The surface that the nanobody came to cover on its target, a SAM-dependent methyltransferase from Actinomycetes, took in parts of helices, strands and loops. It mixed many acidic side chains with aliphatic and basic ones.

Target sequence: MSRRLDLIGIGPGNPDWLTLAAVDAIQHLDVLFVVLKEHDVDDLVEFRREVLRRHRPDADSDGLHVVELQDPPRPWKTAENYKAAVAKWRRQRLDQWTHAVADNLADGERGGFLVWG

Starting nanobody: QVQLQESGGGLVQAGGSLRLSCAASGNIRSISIMGWYRQAPGKERELVASIRSKGYAKYADSVKGRFTISRDNAKNTVYLQMNSLKPEDTAVYYCAAKDLLSFTGGGFSDIKFDYWGQGTQVTVSS

Predicted structure:
Amino acid sequence: MSRRLDLIGIGPGNPDWLTLAAVDAIQHLDVLFVVLKEHDVDDLVEFRREVLRRHRPDADSDGLHVVELQDPPRPWKTAENYKAAVAKWRRQRLDQWTHAVADNLADGERGGFLVWG
Amino acid sequence: QVQLQESGGGLVQAGGSLRLSCAASGNIRSISIMGWYRQAPGKERELVASIRSKGYAKYADSVKGRFTISRDNAKNTVYLQMNSLKPEDTAVYYCAAKDLLSFTGGGFSDIKFDYWGQGTQVTVSS
């Protein structure tokens, strides 16, 4: 048995635009990772709730584990070196995702990240 | 909508053992994580142990090897077996539960629990 990690594209965040492949992945995950953007927390929570309600209504009892991560603050509005600020921010985000996977996805489990389009 | 009832606290000598229980009732279908926190006088509440519905457990470093969390999904009950107790384990212990669809955070200490018990006192005397 090995770990599996999927990236699940959700387009512009409209539940009606999910592909059949995305729905199938969501229905079979052990761990669902949701990356919350700094400004869109409430919308993302509602989107996730609606997607699970529509496509995995037994999520309450079937053992799905949901992990929500918040992107680090974006410093480049004030940064003198834009490219360096973006690179540092991306490294912070990668470290955060790596630790979240290590802490939350057990051997033999299937995980998936919801990725905004 | 979810009620948590702790039991099993009390006074015990150092080196002794206690087993805490926490029964969940109400609309319990959505509980993904259960855990135990403790709060000593003048200190912040700290997560001691957590367990997923599939039985995967995690522990604070200060209790690893001494405490064991377990979960009986049929009874909706979580247990904390506390062995080799030390005076620094003295605290009020709180049962907590997390809704499937609420914020979890990325690490052990970042878990945001939605439901809390009233707490049970554990006192370890030297």

All structures and outcomes were computed predictions, and none was tested experimentally. Residues were numbered sequentially along each chain, not by an antibody scheme. Each variant was made by mutating the incumbent, the best binder so far, and was compared with it. The first incumbent, the starting nanobody, could not be placed reliably on the target.

## Variant I33V/S53V/Y56K

Together, I33V in CDR1 and S53V/Y56K in CDR2 were expected to hurt. Neither design had a dependable pose, so contacts could not explain the result, and the starting sequence stayed.

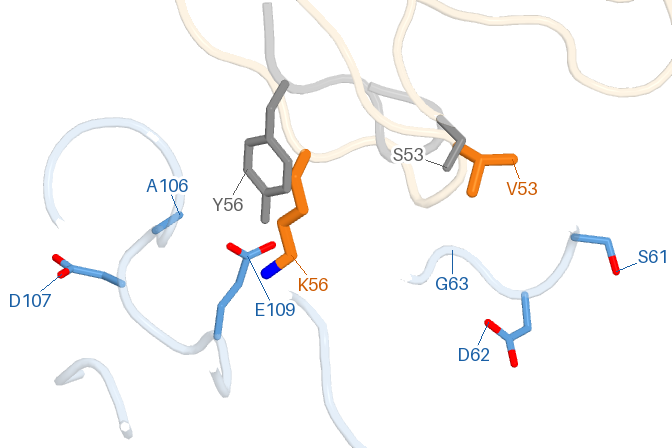
Y56K and S53V are shown with old side chains in gray, new ones in orange, and target residues including S61, D62 and E109 in blue. Dashes in these pictures mark polar contacts in a single prediction; the discussion ignores those that don't recur across predictions.

## Variant L101W

L101W, in CDR3, was expected to help and was carried forward. The binder now took up a defined position, with the tryptophan against target L52, A59 and D60 and its backbone hydrogen-bonded to target R49. The broad indole probably covered this helix and loop better than leucine could.

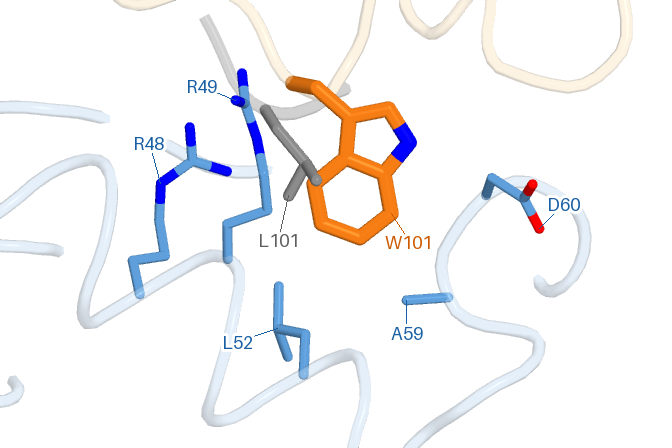
L101W is shown with target R48, R49, L52, A59 and D60.

## Variant R52F

The CDR2 mutation R52F was expected to hurt greatly and was discarded. Arginine had lain against target H65, hydrogen-bonded to the backbone of target N104 and formed a salt bridge with target E109. Phenylalanine could supply neither polar interaction, which may explain why the binder's placement became uncertain.

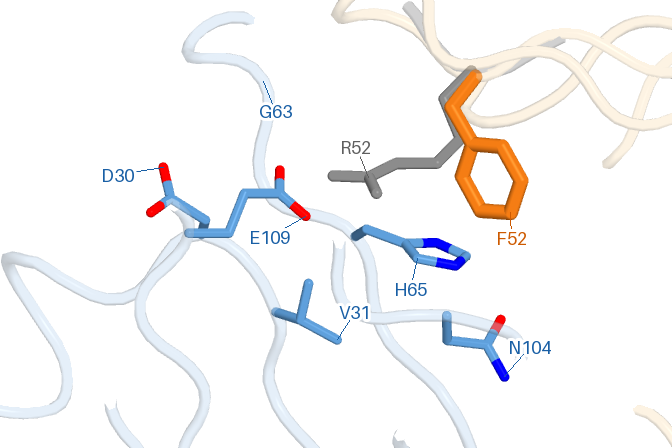
R52F is laid onto the earlier pose, beside target H65, N104 and E109.

## Variant T104N

Little change was expected from T104N in CDR3, and it was not adopted. The threonine's backbone had hydrogen-bonded to target E68, whereas asparagine only grazed that residue, apparently at little cost.

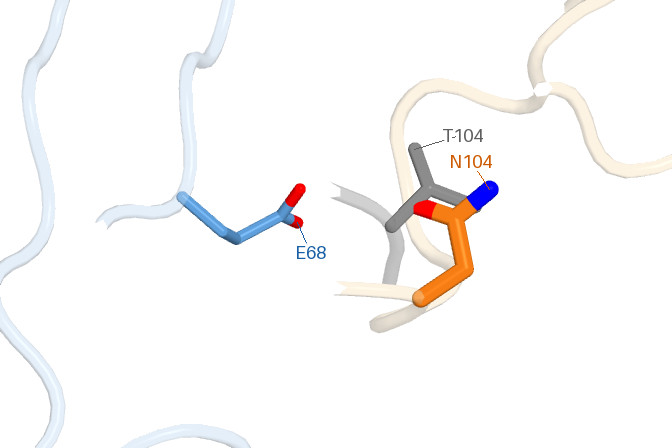
T104N is shown beside target E68.

## Variant S53K

S53K, in CDR2, was expected to help and joined L101W in the incumbent. Serine had scarcely reached target G63, while lysine rested against it and hydrogen-bonded to the backbone of target D60. A long, positive side chain plausibly suited this acidic loop.

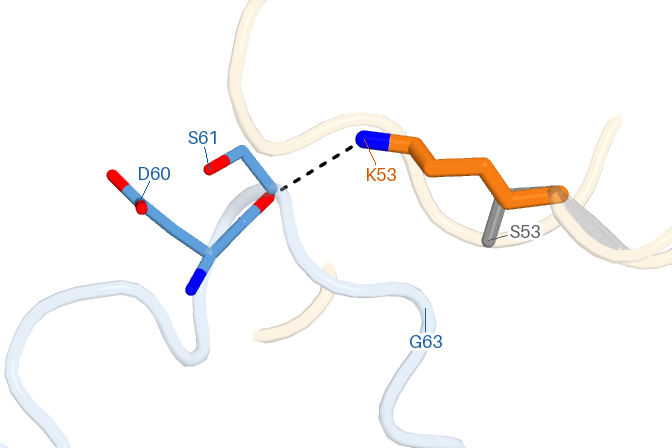
S53K is shown with target D60, S61 and G63.

## Variant G106Y

In CDR3, G106Y was expected neither to help nor to hurt, so glycine stayed. Marginal contact with target E68 and L69 became full packing, and the tyrosine also met and hydrogen-bonded to target Q70. The added contacts brought no predicted benefit.

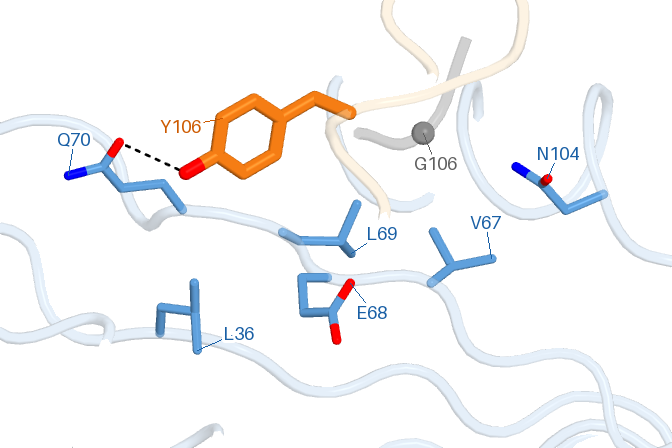
G106Y is shown among target residues including E68, L69 and Q70.

## Variant L100F

The CDR3 mutation L100F was expected to help and was retained. Leucine had contacted target A59, D60 and V66; phenylalanine kept these and reached L52 and L64 of the target too, probably filling the hydrophobic patch more completely. Binder S30 replaced R29 in packing against target D60, while binder I33 left target H65 and binder K53 lost its hydrogen bond.

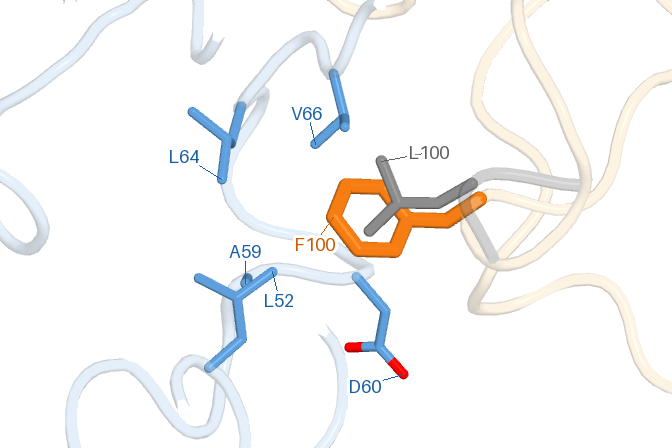
L100F is shown with target L52, A59, D60, L64 and V66.

## Variant Y56V

Y56V, in CDR2, was expected to be neutral and was set aside. Tyrosine had leaned on target A106 and E109, and valine reached only A106, suggesting that the ring's contact with E109 was dispensable.

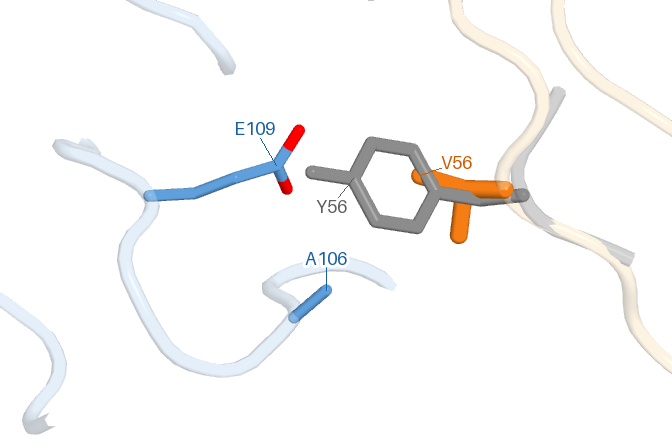
Y56V is shown beside target A106 and E109.

## Variant K54D

Reversing a CDR2 charge with K54D was expected to hurt severely, and lysine was kept. It had formed a salt bridge with target D30 and touched target G63, whereas aspartate found no stable partner. The binder shifted, and its T104 lost a backbone pairing with target E68. Repulsion from the acidic surface probably outweighed the polar contacts gained elsewhere.

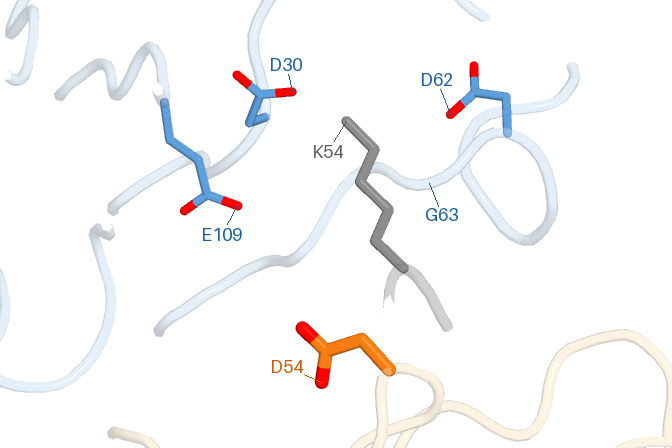
K54D is shown with target D30, D62, G63 and E109.

## Variant K53S/F100G/G107P

K53S/F100G/G107P, spanning CDR2 and CDR3, was expected to hurt greatly and was dropped. Binder K53 had touched target S61, F100 had filled the hydrophobic patch, and G107 had brushed target D103. No reliable pose remained. Removing the aromatic ring was a plausible cause, but the mutations could not be separated.

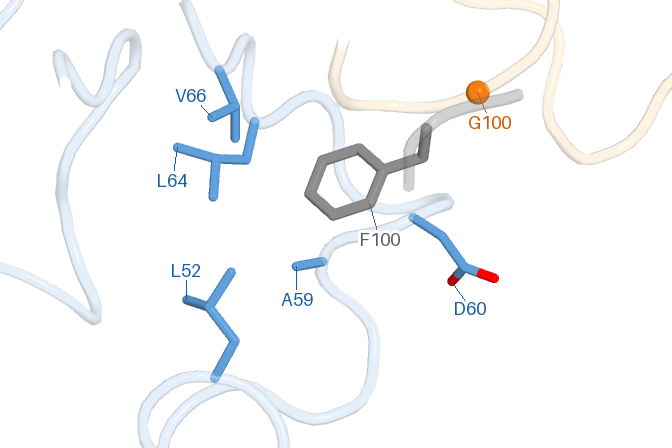
F100G is shown with target L52, A59, D60, L64 and V66.

## Variant R52Q

In CDR2, R52Q was expected to hurt badly, leaving the incumbent in place. Glutamine still lay against target H65 and hydrogen-bonded to it, but lacked arginine's links to target N104 and E109. As the pose moved, binder K54 switched from target D30 to E109. Polarity without arginine's reach and charge seemed insufficient.

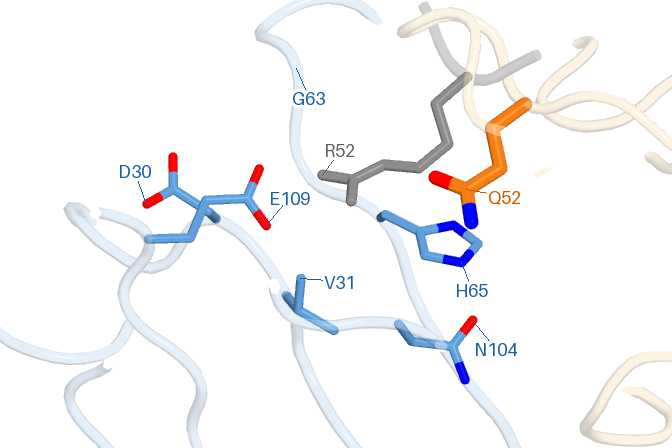
R52Q is shown among target residues including D30, H65, N104 and E109.

## Variant S102N

No real difference was expected from S102N in CDR3, and serine stayed. A glancing contact with target E68 gave way to an equally faint one with target R49. The position appeared peripheral, despite gains elsewhere such as a hydrogen bond between binder W101 and target D60.

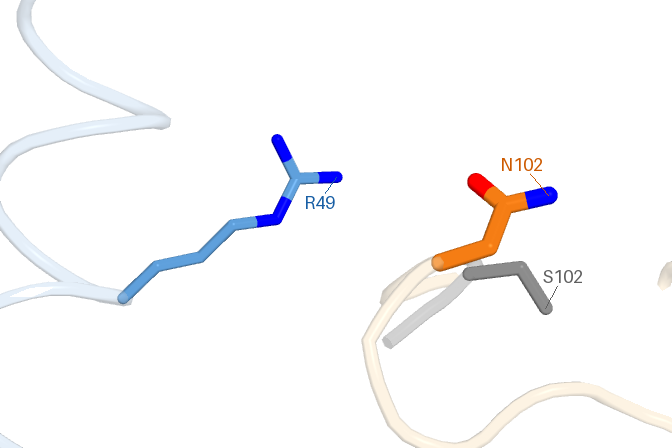
S102N is shown beside target R49.

## Variant F100V

Shrinking a CDR3 side chain with F100V was expected to hurt, so phenylalanine remained. Valine touched only target D60, giving up target L52, A59, L64 and V66, although binder W101 picked up A59. As with leucine, a smaller hydrophobic residue seemed unable to span the patch.

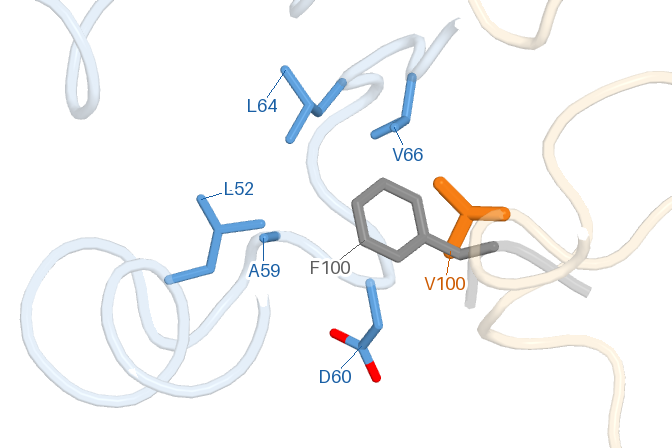
F100V is shown with target L52, A59, D60, L64 and V66.

## Variant R52Y

R52Y, in CDR2, was expected to hurt severely and was not kept. Tyrosine preserved the contact with target H65 but not the bonds to target N104 and E109. The binder moved, drawing its Y56 away from target A106 and E109. A hydroxyl-bearing ring was apparently no substitute for a guanidinium group.

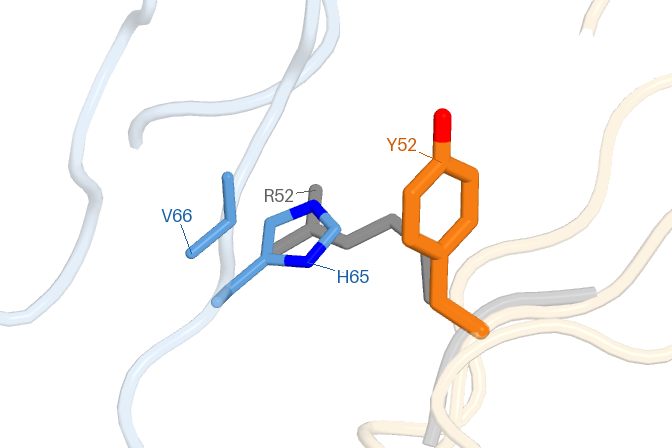
R52Y is shown near target H65 and V66, with the old binder laid onto the new pose.

## Variant G106T

The CDR3 mutation G106T was expected to leave matters unchanged, and the incumbent stood. Threonine kept glycine's backbone hydrogen bond to target N104 and added packing against target V67, L69 and A100. As with tyrosine, bulk here seemed merely tolerated.

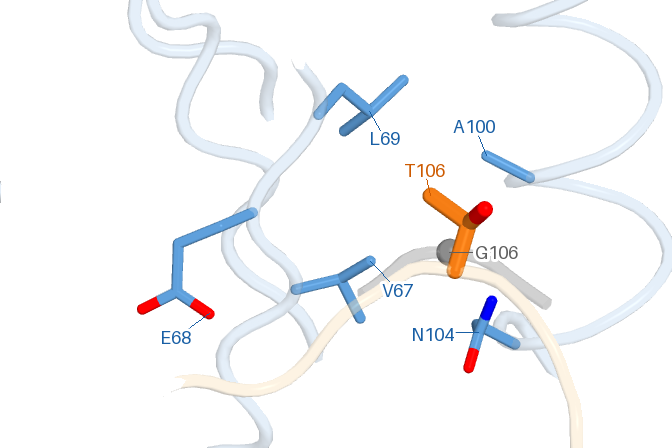
G106T is shown with target V67, E68, L69, A100 and N104.

## Variant R52E

R52E, a charge reversal in CDR2, was expected to hurt greatly and was rejected. Glutamate contacted and hydrogen-bonded to target H65, but the links to target N104 and E109 vanished, and in the altered pose binder K54 lost target D30. Like the other replacements, it lacked the positive charge that target E109 appeared to favor.

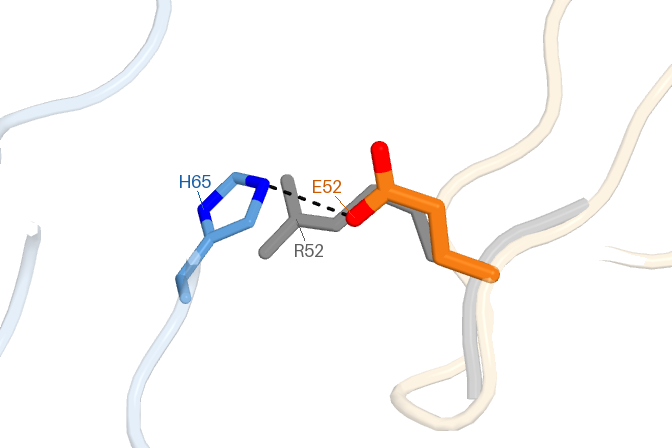
R52E is shown near target H65, with the old binder laid onto the new pose.

## Variant T104N/G107R/S109D

The CDR3 combination T104N/G107R/S109D was expected to help and became the incumbent. Like threonine, asparagine hydrogen-bonded to the backbone of target V66 and paired backbone to backbone with target E68, though a further bond to E68 disappeared. Binder position 107 lost its faint touch on target D103, and neither R107 nor D109 engaged the target steadily. The contacts did not explain the gain, and no single mutation could be credited; T104N alone had been neutral in an earlier incumbent.

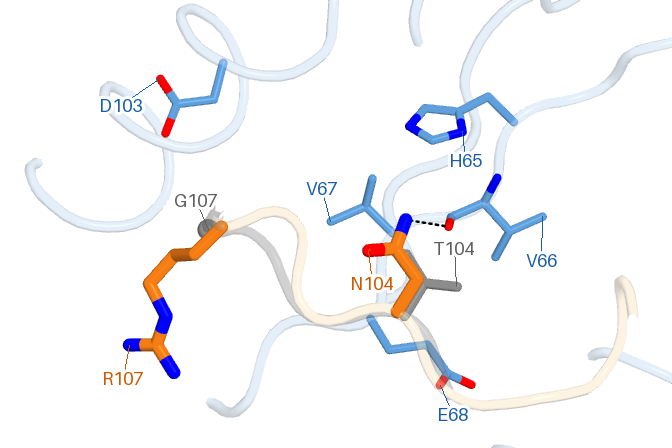
T104N and G107R are shown with target H65, V66, V67, E68 and D103.

## Variant R52N/F100K/G106Y

Across CDR2 and CDR3, R52N/F100K/G106Y was expected to hurt badly and was discarded. The binder could no longer be positioned with confidence. Losing arginine's bonds to target N104 and E109 and bringing a charge to the hydrophobic patch were both plausible causes. G106Y alone had earlier been neutral, but individual effects here remained unresolved.

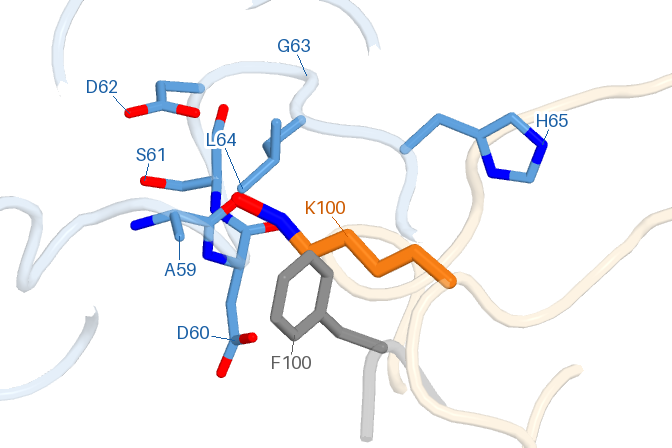
F100K is shown beside target residues A59 to H65.

## The resulting interface

The best design overall carried S53K/L100F/L101W/T104N/G107R/S109D. These mutations together were expected to help greatly relative to the start, and the interface was predicted with confidence.

Final nanobody: QVQLQESGGGLVQAGGSLRLSCAASGNIRSISIMGWYRQAPGKERELVASIRKKGYAKYADSVKGRFTISRDNAKNTVYLQMNSLKPEDTAVYYCAAKDFWSFNGGRFDDIKFDYWGQGTQVTVSS

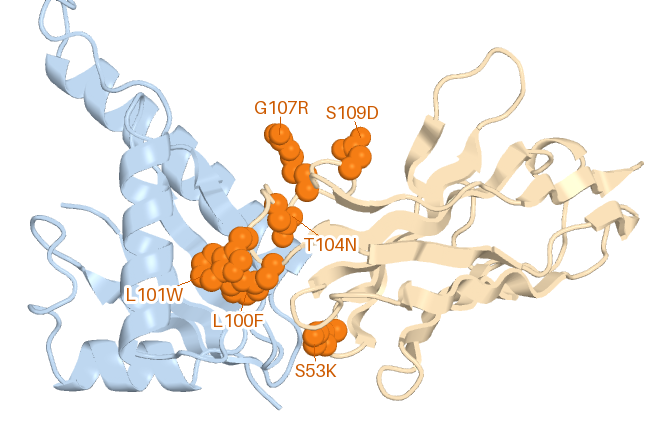
The whole final complex is shown with the target in pale blue, the binder in pale orange and side chains that differ from the start as orange spheres.

The predictions favored large aromatic residues in CDR3: F100 over target L52, A59, L64 and V66, and W101 against target R49, L52 and D60. In CDR2 they favored long, positive side chains, with R52 linking target H65, N104 and E109, and K54 pairing with target D30. Lysine was also preferred to serine at binder position 53, although its hydrogen bond did not persist.

Around this core, binder N104 bonded to the target strand at V66 and E68. Binder R29 formed salt bridges with target D58 and D60, and binder K58 hydrogen-bonded to target D103 and N104, but neither binder residue was varied. Single mutations at binder positions 56, 102, 104 and 106 made little difference, even when they added contacts. The predictions argued against replacing the binder's R52, placing an acid at position 54, or shrinking the aromatic side chain at position 100.